A histidine on a surface loop, next to a glutamate, lay at the heart of the site on the target, a cupin type-2 domain-containing protein from the Terrabacteria group. The binder was an antibody Fv. All structures and outcomes here came from computation, and no affinity was measured.

Target sequence: MRRRQEGSIMAQQTPVTQAGVFTNLASELPVVPKSTTSRVVLDNDLIRVVEFTFDAGELLTEHASPRAVVVQLLEGTMSFTVDGAESTLHVGDVVYLAPGTPHALVATTACRMSLVMVEAGAHLAGEN

Starting design: VH: QVQLQESGPGLVKPSQTLSLTCSFSGFSISTKSLGAGWIRQPSGKGLEWLAYINSNDKKYYNPSLKSRLTISKDTSKNQVSLKITSVTAADTAVYFCAREYLAPSDYWGQGTLVTVSS VL: DIQMTQSTSSLSASVGDRVTITCRASQRVEEFLAWYQQKPGKAVKLLIYYADYLASGVPSRFSGSGSGTDYTLTISSLQQEDFATYFCQQSLSPPWTFGQGTKLEIK

Binder residues are marked HC (heavy chain) or LC (light chain), and unmarked residues belong to the target. Numbering is sequential along each chain. Each candidate was compared with the working design, the best obtained up to that point.

The first candidate, HC K32Y/LC F32L, replaced a CDR-H1 lysine that formed a salt bridge with Asp83 and a CDR-L1 phenylalanine that rested against Leu60 and His63. Predicted affinity was far lower. No reliable pose emerged, and the loss of the charge, the ring or both could have been responsible.

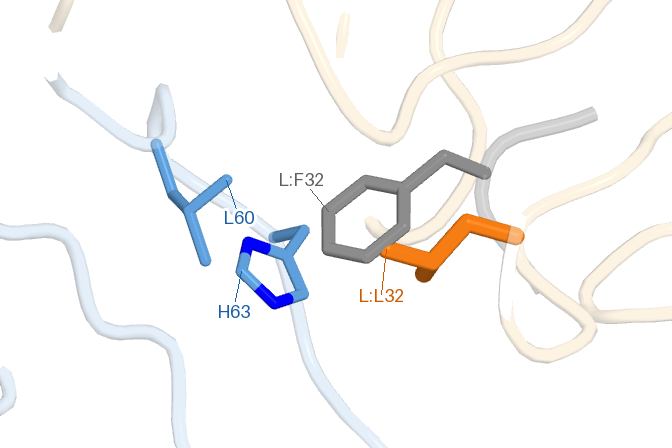
LC F32L is shown near Leu60 and His63, with the old side chain gray, the new one orange and target residues blue. Only one of the repeated predictions is pictured each time, with dashes for its possible hydrogen bonds; only those that persist from model to model count as bonds in the text.

In HC L102R/LC Q27N, the original CDR-H3 leucine lay against Glu62, His63, Ala64 and Pro102, while the CDR-L1 glutamine only grazed Thr36. The pair was predicted to weaken binding. The complex could not be modelled confidently; arginine may have fitted the leucine's niche poorly, but its effect was not isolated.

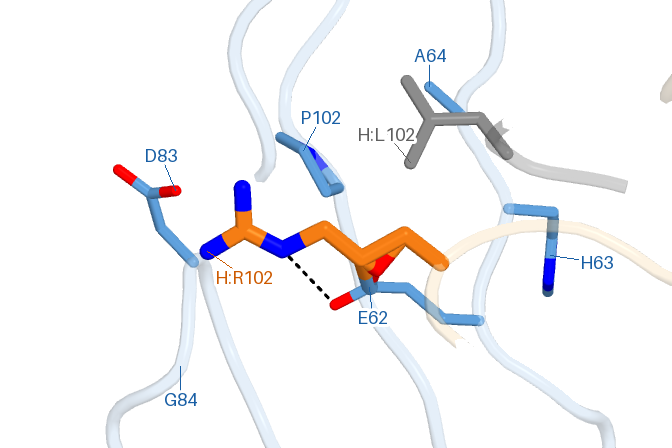
HC L102R is shown with Glu62, His63, Ala64 and Pro102.

HC S33H exchanged a CDR-H1 serine that was hydrogen-bonded to Glu62. Predicted affinity fell sharply. Without a dependable pose, the contacts could not explain why histidine fared badly in this background.

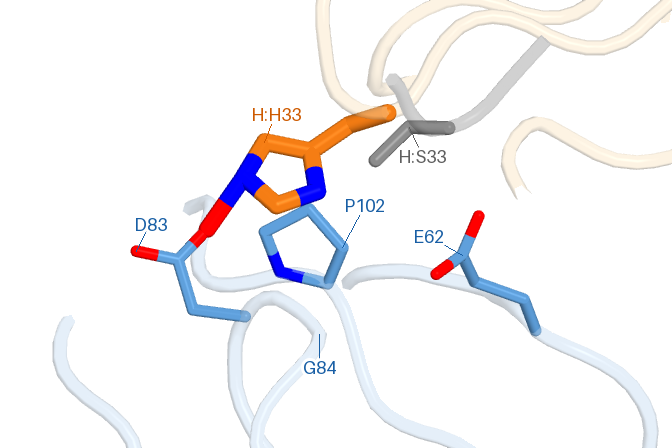
HC S33H appears beside Glu62, Asp83 and Pro102.

HC K32R/L34P altered the lysine paired with Asp83 and a nearby leucine that had no stable target contact. This candidate was predicted to weaken binding greatly, and its placement was uncertain. Arginine preserved the charge, so its different shape or a proline-induced distortion of CDR-H1 may have been at fault.

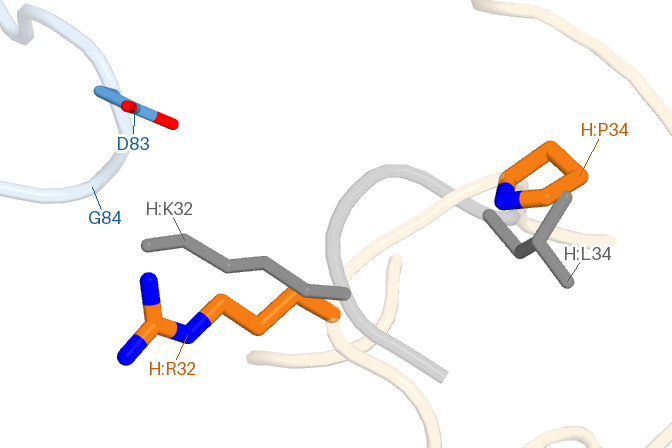
HC K32R/L34P is laid onto the earlier design's pose, near Asp83 and Gly84.

LC Y50F/W96L changed two aromatic residues. The CDR-L2 tyrosine hydrogen-bonded to the Ala64 backbone and lay along Ala64, Ser65 and Pro66, while the CDR-L3 tryptophan covered Thr61. Predicted affinity was much lower, with no trustworthy pose. The cost of removing the hydroxyl could not be separated from that of removing the indole ring.

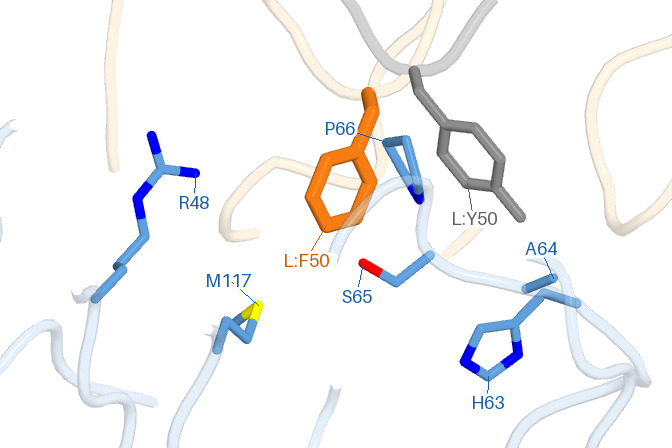
LC Y50F is shown with His63, Ala64, Ser65 and Pro66.

LC L92I replaced a CDR-L3 leucine that lightly brushed Phe52, Leu59 and Leu60. A large loss of predicted affinity followed. No pose was well defined, and such faint contacts explained little, although branching closer to the backbone might have disturbed the loop.

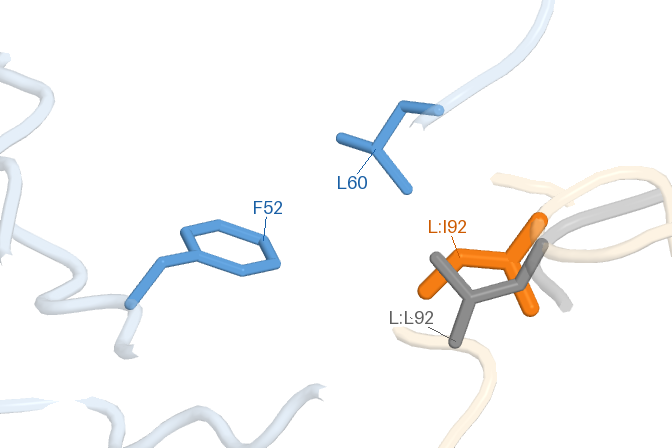
LC L92I appears next to Phe52 and Leu60.

HC L102T changed only the leucine nestled among Glu62, His63, Ala64 and Pro102. It was predicted to weaken binding severely and gave no convincing pose. Together with the arginine candidate, this suggested a preference for a medium-sized nonpolar side chain here.

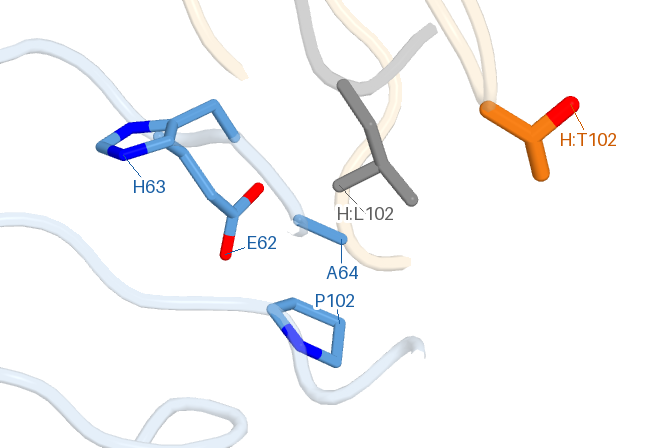
HC L102T is laid onto the earlier design's pose, with Glu62, His63, Ala64 and Pro102.

LC E31D shortened a CDR-L1 glutamate that lay against Met117. Predicted affinity was higher, and the substitution entered the working design. The aspartate formed a salt bridge with Arg48, and neighboring LC Glu30 gained contact with Phe52. The shorter side chain probably held the same negative charge in a better place to meet the arginine.

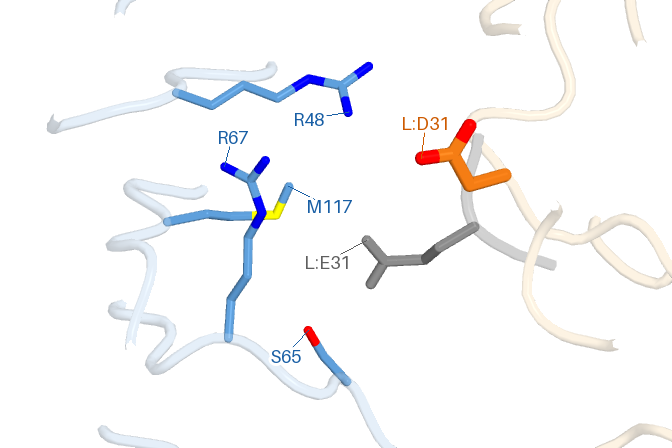
LC E31D is shown with Arg48, Ser65, Arg67 and Met117.

HC P104R replaced a CDR-H3 proline that made no persistent contact with the target. It was predicted to strengthen binding greatly and was carried forward with LC E31D. The arginine found no lasting partner either, so direct contacts did not explain the gain. The pose shifted, however, perhaps because the loop was freed from proline's backbone constraint.

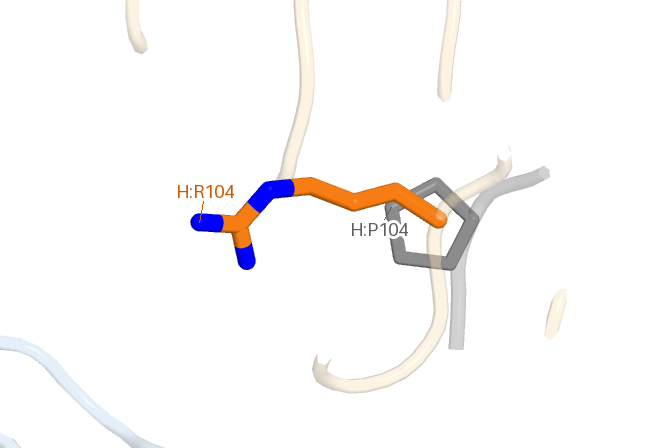
HC P104R is shown with no target residue close enough to be drawn.

LC F32E/Y50I removed the phenylalanine resting on His63 and the tyrosine that contacted Pro66 and Ala64, including a hydrogen bond to the latter's backbone. Predicted affinity dropped far below that of the working design. Both new residues merely skimmed the target, the pose moved, and hydrogen bonds were lost from HC Lys32 to the Asp83 backbone and from HC Ser33 to Glu62. One or both rings probably helped seat the whole Fv.

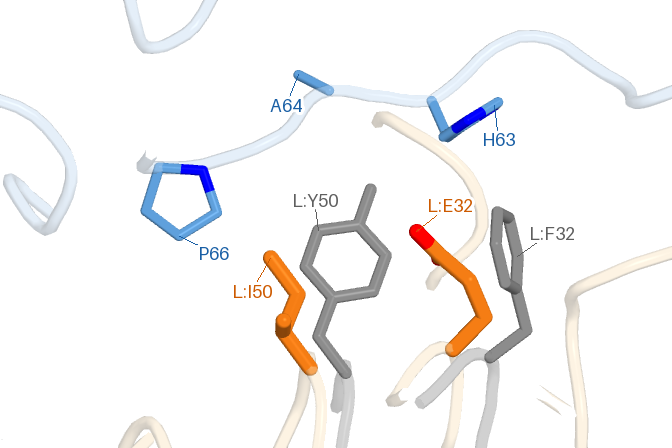
LC F32E/Y50I appears alongside His63, Ala64 and Pro66.

HC A103K lengthened a CDR-H3 alanine whose backbone hydrogen-bonded to that of Glu62. Binding was predicted to be much weaker. The lysine hydrogen-bonded to Thr61 and pressed against Thr61 and His63, and LC Asp31 gained a salt bridge with Arg3, but the pose shifted. The new contacts apparently could not compensate for added bulk where the two backbones met.

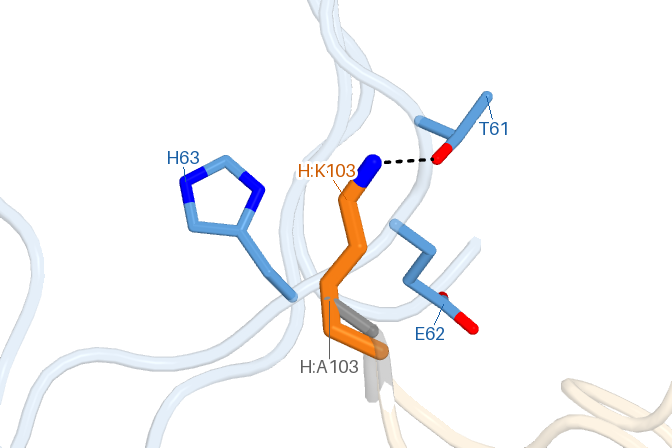
HC A103K is shown with Thr61, Glu62 and His63.

LC R28K exchanged a CDR-L1 arginine in marginal contact with Ser38 and Val40. Predicted affinity was lower. The lysine grazed Ser38 and Arg39, and LC Glu30 gained a salt bridge with Arg48, so the contacts offered no clear reason for the decline.

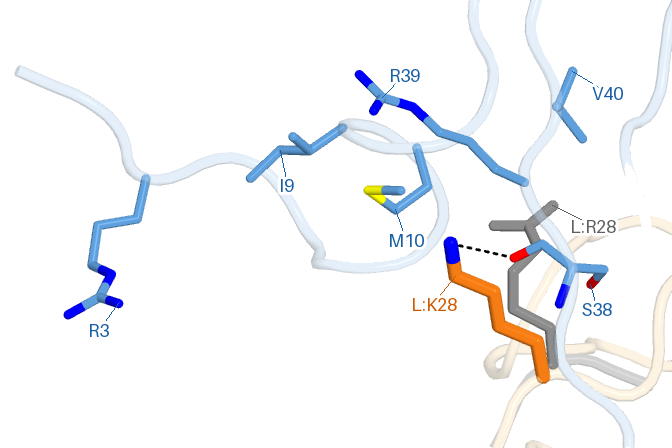
LC R28K appears near Ser38, Arg39 and Val40.

LC E30Q/F32S altered the glutamate that hydrogen-bonded to Ser38 and lay against Phe52, along with the phenylalanine on His63. The pair was predicted to weaken binding greatly. Glutamine kept the glutamate's contacts and added Val50, whereas serine made no stable contact. The pose shifted, breaking hydrogen bonds from HC Ser33 to Glu62 and from LC Gln27 to the Thr36 backbone. The missing ring was a plausible cause, but the lost charge could also have mattered.

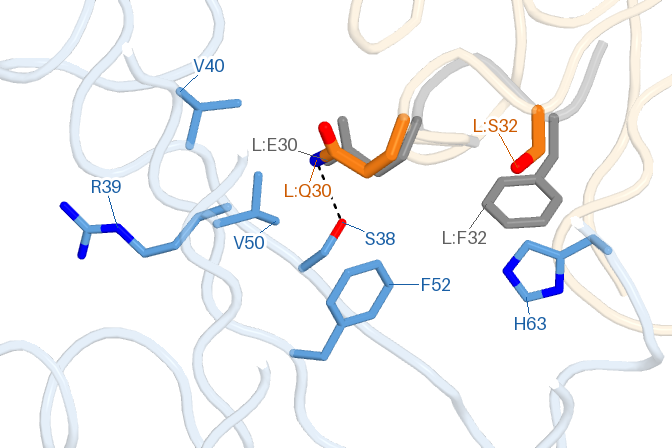
LC E30Q/F32S is shown with Ser38, Val50, Phe52 and His63.

LC Y53Q replaced a CDR-L2 tyrosine that leaned on Pro66. Predicted affinity was essentially unchanged, and the working design kept its tyrosine. Glutamine still reached Pro66, while LC Tyr50 traded its packing and hydrogen bond at Ala64 for contact with Ser65. A ring therefore seemed dispensable at LC position 53.

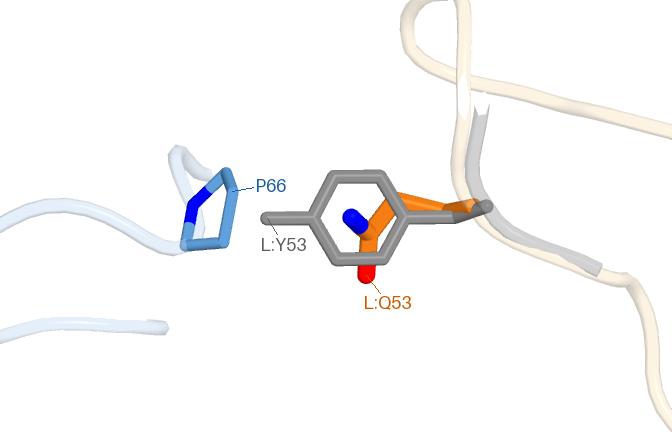
LC Y53Q appears beside Pro66.

HC S33H/LC P94I changed the serine bonded to Glu62 and a CDR-L3 proline that sat against Leu59. Predicted affinity rose, and both substitutions were kept. The histidine hydrogen-bonded to Glu62 and Asp83 and packed against both of them and Pro102, while the isoleucine only brushed Leu59 and Thr61. An imidazole, with its two nitrogens, can plausibly link two acidic residues. Yet HC S33H alone had fared very poorly in the starting design, so any benefit presumably depended on LC P94I, on the substitutions already adopted, or on both.

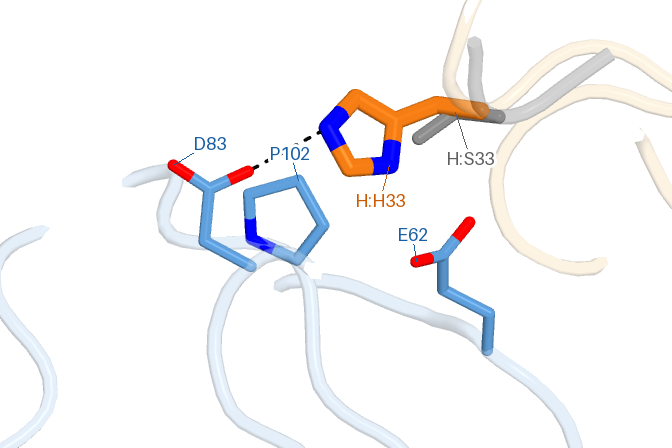
HC S33H is shown with Glu62, Asp83 and Pro102.

The best design overall thus carried HC S33H/P104R and LC E31D/P94I. Its predicted affinity was far higher than that of the starting design, and its interface was modelled with confidence.

Final design: VH: QVQLQESGPGLVKPSQTLSLTCSFSGFSISTKHLGAGWIRQPSGKGLEWLAYINSNDKKYYNPSLKSRLTISKDTSKNQVSLKITSVTAADTAVYFCAREYLARSDYWGQGTLVTVSS VL: DIQMTQSTSSLSASVGDRVTITCRASQRVEDFLAWYQQKPGKAVKLLIYYADYLASGVPSRFSGSGSGTDYTLTISSLQQEDFATYFCQQSLSIPWTFGQGTKLEIK

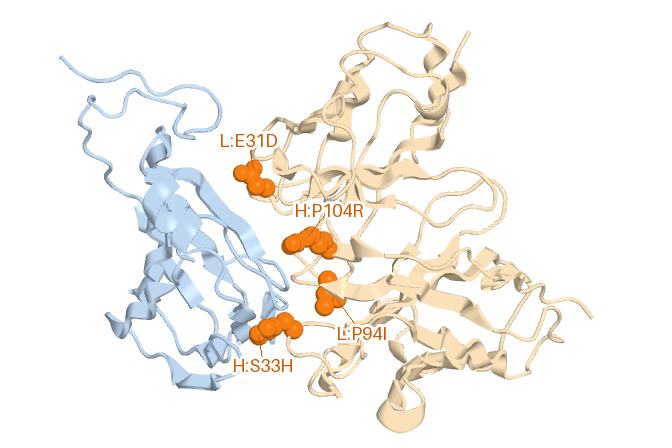
The whole final complex is shown with the target pale blue, the binder pale orange and the side chains that differ from the start as orange spheres.

The predictions favored a binder that enclosed the target segment from Leu59 to Pro66 with nonpolar and aromatic side chains. HC Leu102 lay against Glu62, His63 and Pro102, a small HC Ala103 allowed backbone pairing with Glu62, and LC Leu92 met Leu60. Rings surrounded them: LC Phe32 on His63, LC Tyr50 on Pro66, and LC Trp96, HC Tyr52 and HC Tyr60 on Thr61. These three light-chain rings were changed only in paired substitutions, and the heavy-chain tyrosines were not varied.

Around this core, the predictions favored complementary polar groups: HC Lys32 at Asp83, a short acid at LC position 31 facing Arg48, LC Glu30 at Ser38 and, in the final background, HC His33 between Glu62 and Asp83. They also preferred arginine to proline at HC position 104 and tolerated glutamine at LC position 53. They disfavored polar replacements for HC Leu102, a long side chain at HC position 103, candidates that stripped the central rings, and even the conservative substitutions LC L92I and LC R28K.